User: The target is an Acinetobacter protein containing a lysozyme inhibitor LprI-like N-terminal domain, and the binder is a nanobody.

Target sequence: MVIKIMKKSLFLSALFCSGTAFAVCNPNINQTDLNICTMNEYKKADQELNKVYAAYTVKLDHTRKSQVKAVQLNWIKYKDSDCKYEASAYEGGSIQSLILNSCLTKKTKLRTQELKAYLAEENL

Starting nanobody: EVQLVESGGGLVQPGRSLTLSCAASGFTVENYIMGWYRQAPGKQRELVAAIYGRFTDYADSVKGRFTISRDNAKNSIYLQMNSLRPEDTALYYCAAFSLAEIKRYWGQGTQVTVSS

Here is the predicted structure of the unmutated complex.
């Protein structure tokens, strides 16, 4: 007999802390340190992307490497242009760099998630 | 849900002052880049002032006349507009920008008209 279920049901509530997002960088510090903090968060995200990209491409033949490289170069152009456009509403102000670096960080983390999914598929 | 409700607009004479208010709900104003935008008839919407943490930015056309402020206890921002000019006539919008989502949310706007 079967059943079901046992899936239970784990209705553990998903705890969604709607936490105000973790502001990894404290907005109440001075401007120079805040801009450095957000730039460093972007650098960390970029380093992780490069690591995952290298791990993914090593599994590919020459044709697929060339194709993925072209995609990645186009994605870099898109990321840079889109984030510059988003920050342009604050041009000349102290907030412009915060928007730019945070936009770049988010897009880079999302791209890293996409490449991790590609890598997981290669391991099937 | 994110909601922004502006108030305080109206008709004023040149040289006078007006204070706009924006009450926010669904998020904490301290955690967002808050700002005021304006759109005059036939023109594109432009940033007037923004506040985040300790930092404020102003459009050049309003520096020295307008002041943005934030009251975390009331979850609100304000725009003090002094020495108003006919060129300040516009629909003024409160906006909130989420650094986490990279997304901007808008209020419905409040009209400011500066005319003799």

Where is the binding site?

Reply: It spans target helices carrying Q31, L34, E86, Y90, I95, L98 and I99, and loops around P27 to N30 and E91 to S94. Numbering is sequential along each chain, with no antibody scheme. Every structure here, and every gain, loss or lack of change, is a computational estimate rather than a measurement.

User: What does the first step, D to Q at position 57 of the binder, do?

Reply: D57, in CDR2, lies against target G93, S94 and I95, hydrogen bonding to S94 and the I95 backbone. The variant is predicted to bind better and becomes the parent sequence. Q57 bonds to the backbone of target Y90 and I95 and rests on Y90 and G93. Its longer, neutral side chain both donates and accepts hydrogen bonds, which probably suits this exposed backbone.

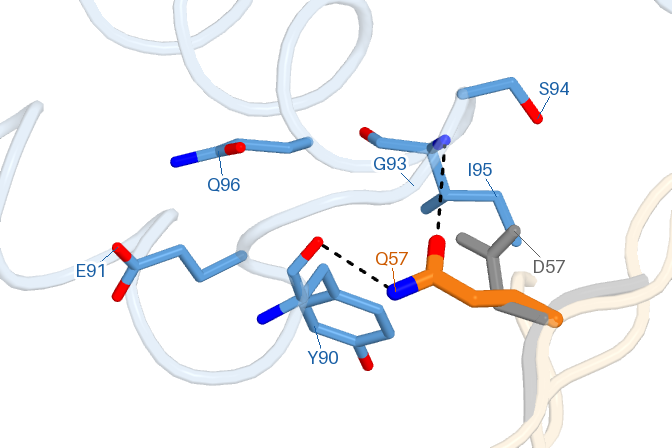
D to Q at position 57, with the old side chain gray, the new one orange and target residues, including Y90, S94 and I95, blue. These views use one predicted model apiece and draw its polar contacts as dashes; the text follows the consensus of the predictions, so the two can differ.

User: And E to S at position 30?

Reply: E30, in CDR1, has no steady target contact in this parent. The score is essentially unchanged, so the parent sequence stays. Serine finds no lasting partner either.

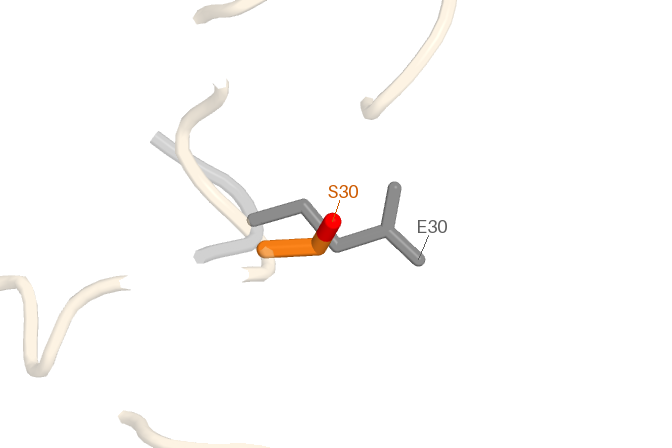
E to S at position 30, with no target residue near enough to draw.

User: What about G to V at position 53?

Reply: G53, in CDR2, only grazes target P27 and N28. Predicted binding is about the same, and glycine stays. Valine settles against both residues, but the added contact brings no clear benefit.

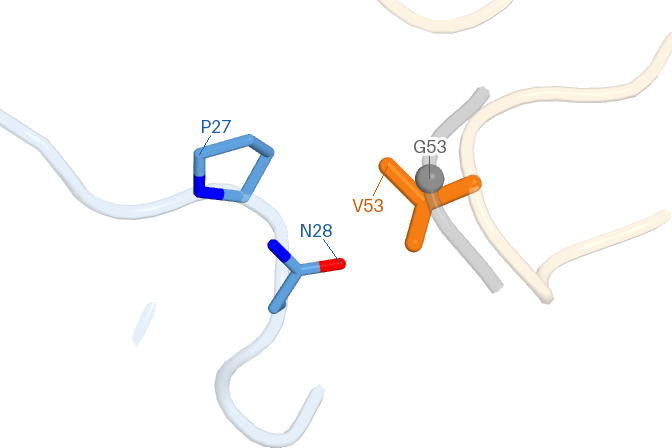
G to V at position 53, beside target P27 and N28.

User: How does F to L at position 55 fare?

Reply: F55, in CDR2, rests on target N30, Q31 and L34. This mutation is superior by the score and joins the parent sequence. L55 keeps Q31 and shifts toward target S94 and I95. Elsewhere, binder E30 gains a hydrogen bond to target N28, while binder L99 leaves target L98. A smaller hydrophobic side chain may fit here more easily than a ring.

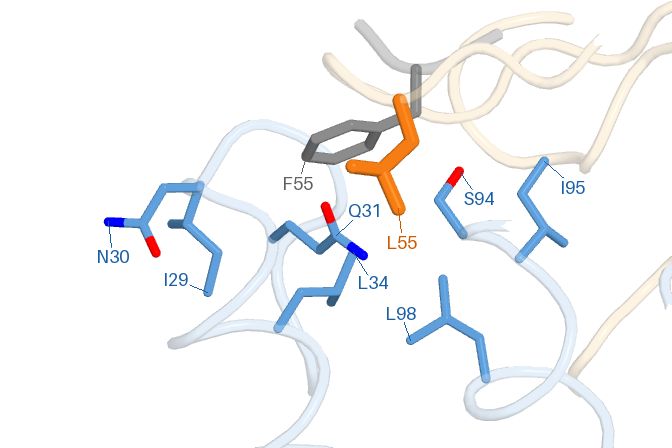
F to L at position 55, with target N30, Q31, L34, S94 and I95.

User: What happens with I to V at position 33?

Reply: I33, in CDR1, sits on a hydrophobic patch of target Y90, I95 and I99. The valine variant is predicted to bind better and is carried forward. V33 keeps Y90 and I95. Binder R104 gains a hydrogen bond to target Y90, binder L99 trades target I99 for L98, and binder E101 loses its backbone bond to target K106. Trimming the side chain may let its neighbours settle differently.

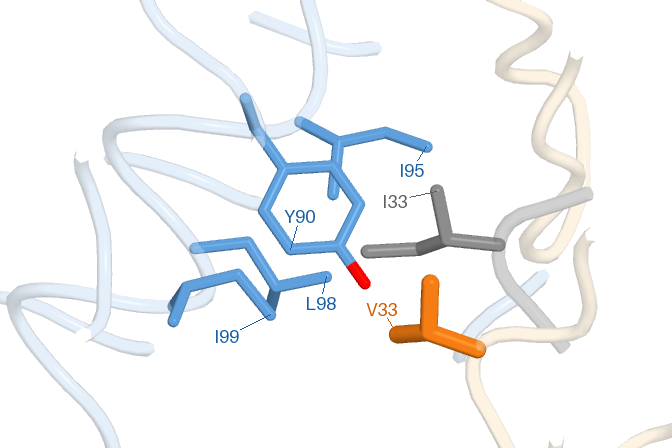
I to V at position 33, with target Y90, I95, L98 and I99.

User: And V to N at position 33?

Reply: V33 touches target Y90 and I95. With asparagine, the design is predicted to bind far worse, so valine remains. No reliable pose emerges from which to read contacts, but a polar amide is plausibly costly to bury on this patch.

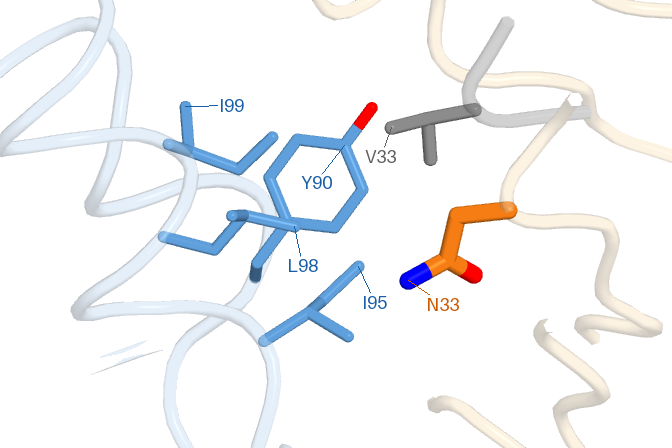
V to N at position 33, with target Y90, I95, L98 and I99.

User: What does Y to M at position 52 do?

Reply: Y52, in CDR2, nestles against target P27, L34 and L98. Methionine is inferior by the score and is dropped. It reaches the same residues, but binder R54 loses its hold on target N28 and I29, even as binder V33 gains target I99 and binder E101 regains target K106. The rigid ring may help position the loop.

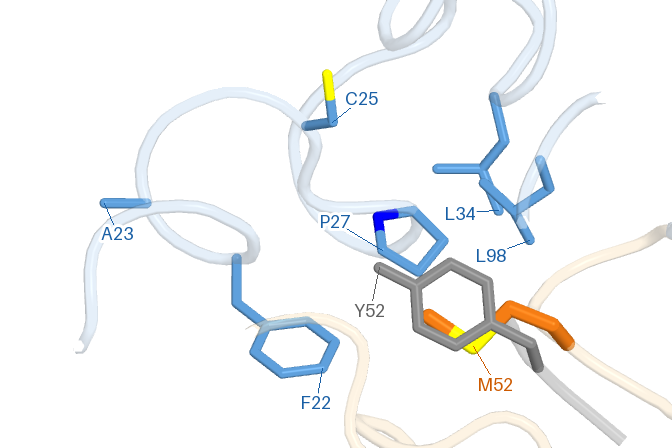
Y to M at position 52, with target C25, P27, L34 and L98.

User: How about G to M at position 26?

Reply: G26, in CDR1, makes no lasting contact with the target. This step is neutral by the score and is not kept. Methionine does not engage the target either.

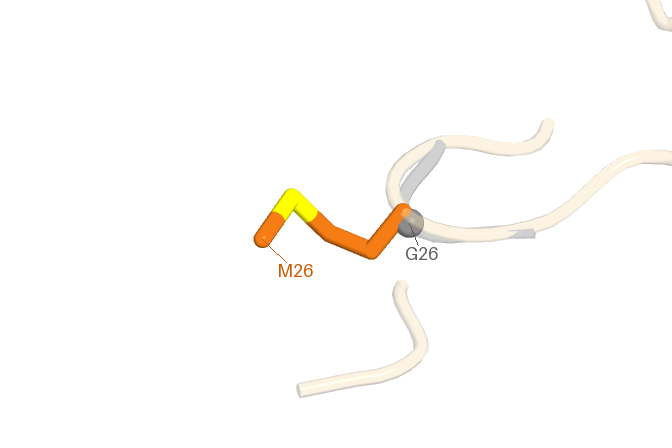
G to M at position 26, with the old binder laid onto the new pose and no target residue nearby.

User: And G to Y at position 26?

Reply: The starting point is the same unengaged glycine. Predicted binding hardly moves, and the parent sequence stands. Tyrosine also lacks a steady partner, suggesting that this position lies outside the interface.

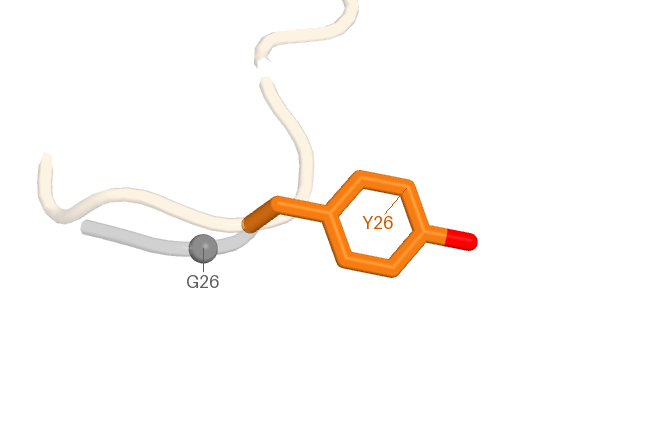
G to Y at position 26, with no target residue near enough to draw.

User: What comes of R to L at position 104?

Reply: R104, in CDR3, forms a salt bridge with target E86 and a hydrogen bond with Y90. The variant is far inferior by the score and is set aside. L104 merely brushes Y90, and contacts rearrange around CDR1 and CDR2. Leucine cannot pair with the negative charge of E86, which is the likely cost.

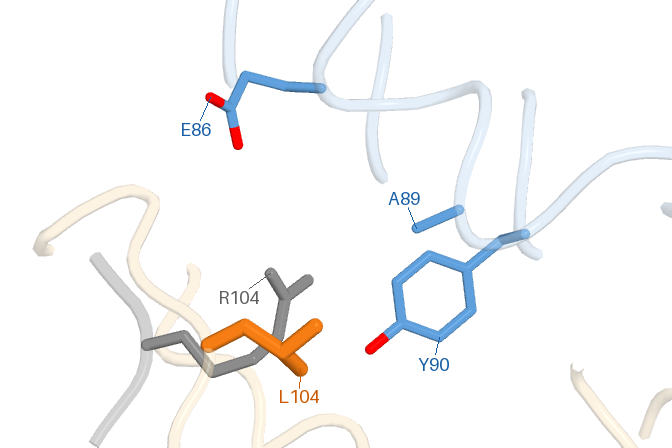
R to L at position 104, with target E86, A89 and Y90.

User: What about R to I at position 104?

Reply: This replaces the same arginine, bonded to target E86 and Y90. The design is predicted to bind far worse, and R104 stays. Its pose is too uncertain to interpret, though both hydrophobic replacements point to a need for arginine's charge and hydrogen bonding.

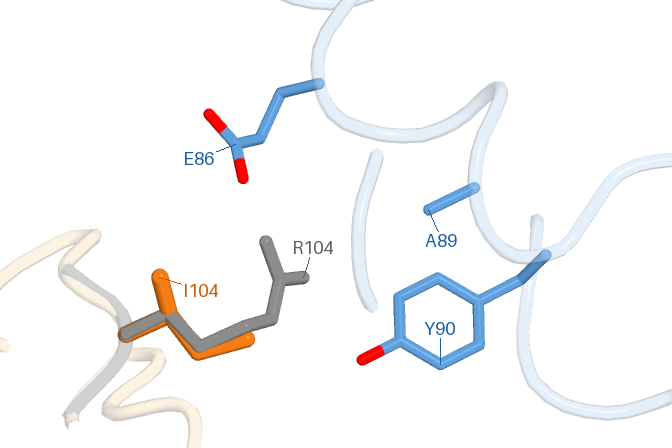
R to I at position 104, laid onto the earlier design's pose, with target E86, A89 and Y90.

User: How does R to G at position 54 turn out?

Reply: R54, in CDR2, lies along target N28 and I29 and hydrogen bonds to the N28 backbone. Glycine is inferior by the score and is not adopted. It makes a backbone bond with target P27, and binder L55 picks up target L34, but these apparently cannot replace the long side chain's grip on the loop.

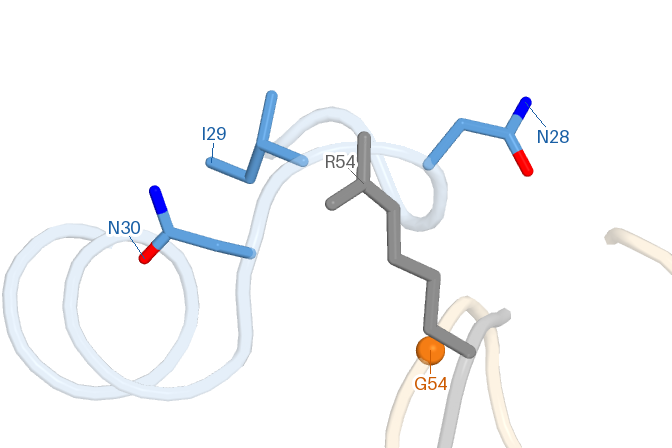
R to G at position 54, with target N28, I29 and N30.

User: And I to M at position 51?

Reply: I51, in CDR2, makes only glancing contact with target I95. The mutation leaves the score about level, so the parent sequence holds. M51 is just as peripheral. Binder Q57 gains packing against target I95 and binder A100 a backbone bond to target K106, without evident advantage.

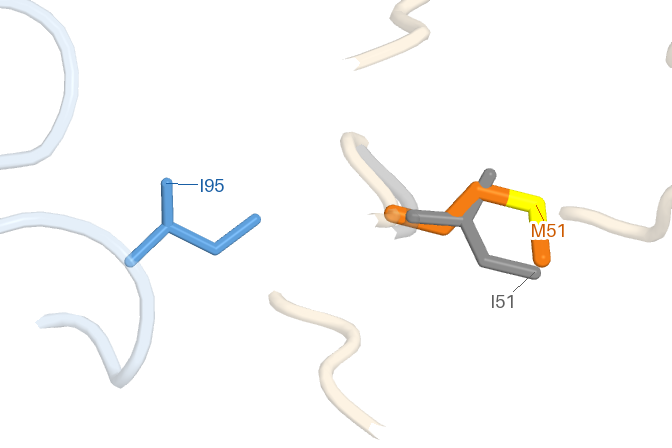
I to M at position 51, beside target I95.

User: What does L to D at position 55 do?

Reply: L55 leans on target Q31 and I95. The aspartate variant is predicted to bind worse and is discarded. D55 keeps Q31 and hydrogen bonds to target S94, but binder T56 and Q57 lose their own bonds to S94, and binder V33 loses target I95. A charge beside this hydrophobic surface probably unsettles the neighbouring contacts.

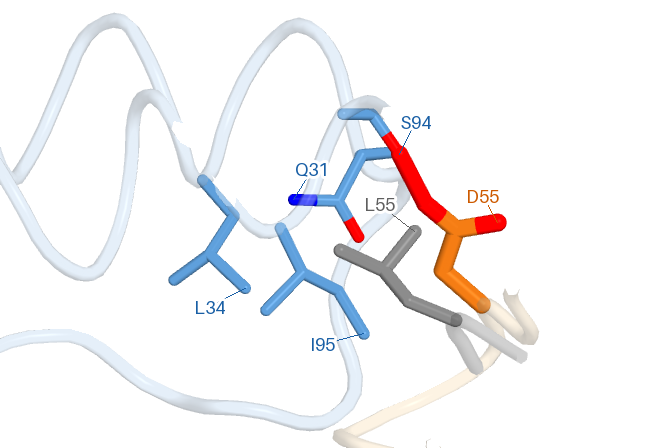
L to D at position 55, with target Q31, L34, S94 and I95.

User: What happens with Q to L at position 57?

Reply: In this parent, Q57 bonds to the backbone of target Y90, S94 and I95 and rests on Y90 and G93. Leucine is inferior by the score, so glutamine stays. L57 retains only the packing on Y90, and binder T56 loses its bond to target S94. With aspartate also behind glutamine, the position seems to need both reach and hydrogen bonding.

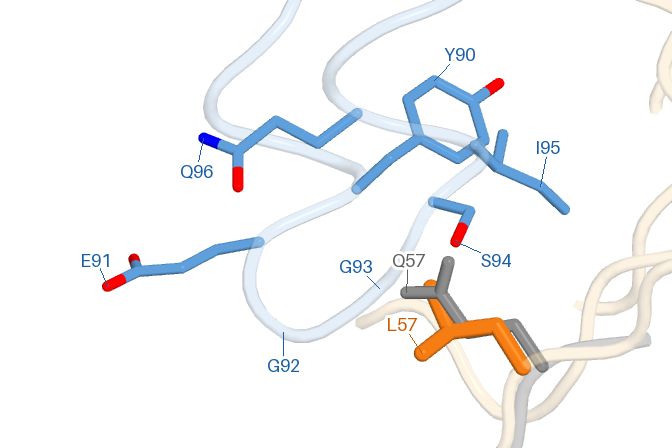
Q to L at position 57, with target Y90, G93, S94 and I95.

User: How about I to L at position 51?

Reply: I51 still just skims target I95. The variant is predicted to bind about equally well and is not kept. Leucine skims I95 too, so the exact shape of this hydrophobic side chain appears to matter little.

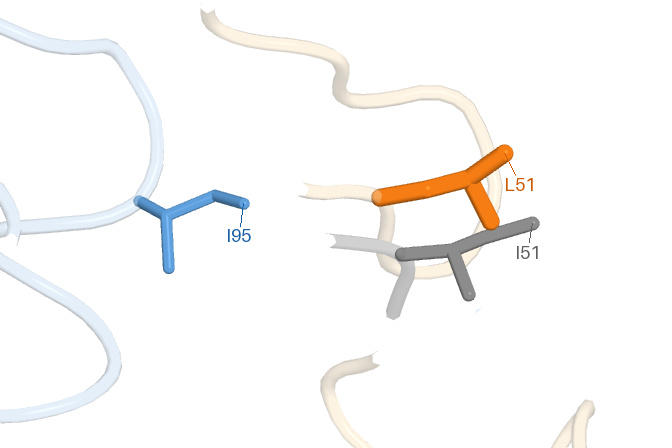
I to L at position 51, beside target I95.

User: Which design ranks highest overall?

Reply: It combines D to Q at position 57, F to L at position 55 and I to V at position 33, and is predicted to bind far better than the start.

Final sequence: EVQLVESGGGLVQPGRSLTLSCAASGFTVENYVMGWYRQAPGKQRELVAAIYGRLTQYADSVKGRFTISRDNAKNSIYLQMNSLRPEDTALYYCAAFSLAEIKRYWGQGTQVTVSS

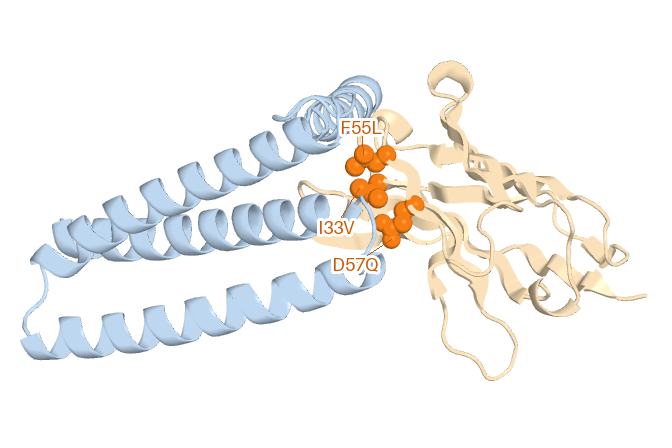
The whole final complex, with the target pale blue, the binder pale orange and side chains that differ from the start as orange spheres.

User: What does this target want from a binder?

Reply: The predictions favor compact hydrophobic side chains around target I95: valine at binder position 33 and leucine at 55. They favor glutamine at 57 to bond with the target backbone, arginine at 104 to pair with target E86, and an aromatic Y52 and long R54 against the target's P27 to I29 loop. Binder L47, A50, F97, L99 and I102 also line the modelled interface, though no mutation tests them.

The predictions argue against asparagine at 33, a negative charge at 55 or 57, purely hydrophobic residues at 57 or 104, and removing the ring at 52 or the side chain at 54. The substitutions tried at 26, 30, 51 and 53 make little difference.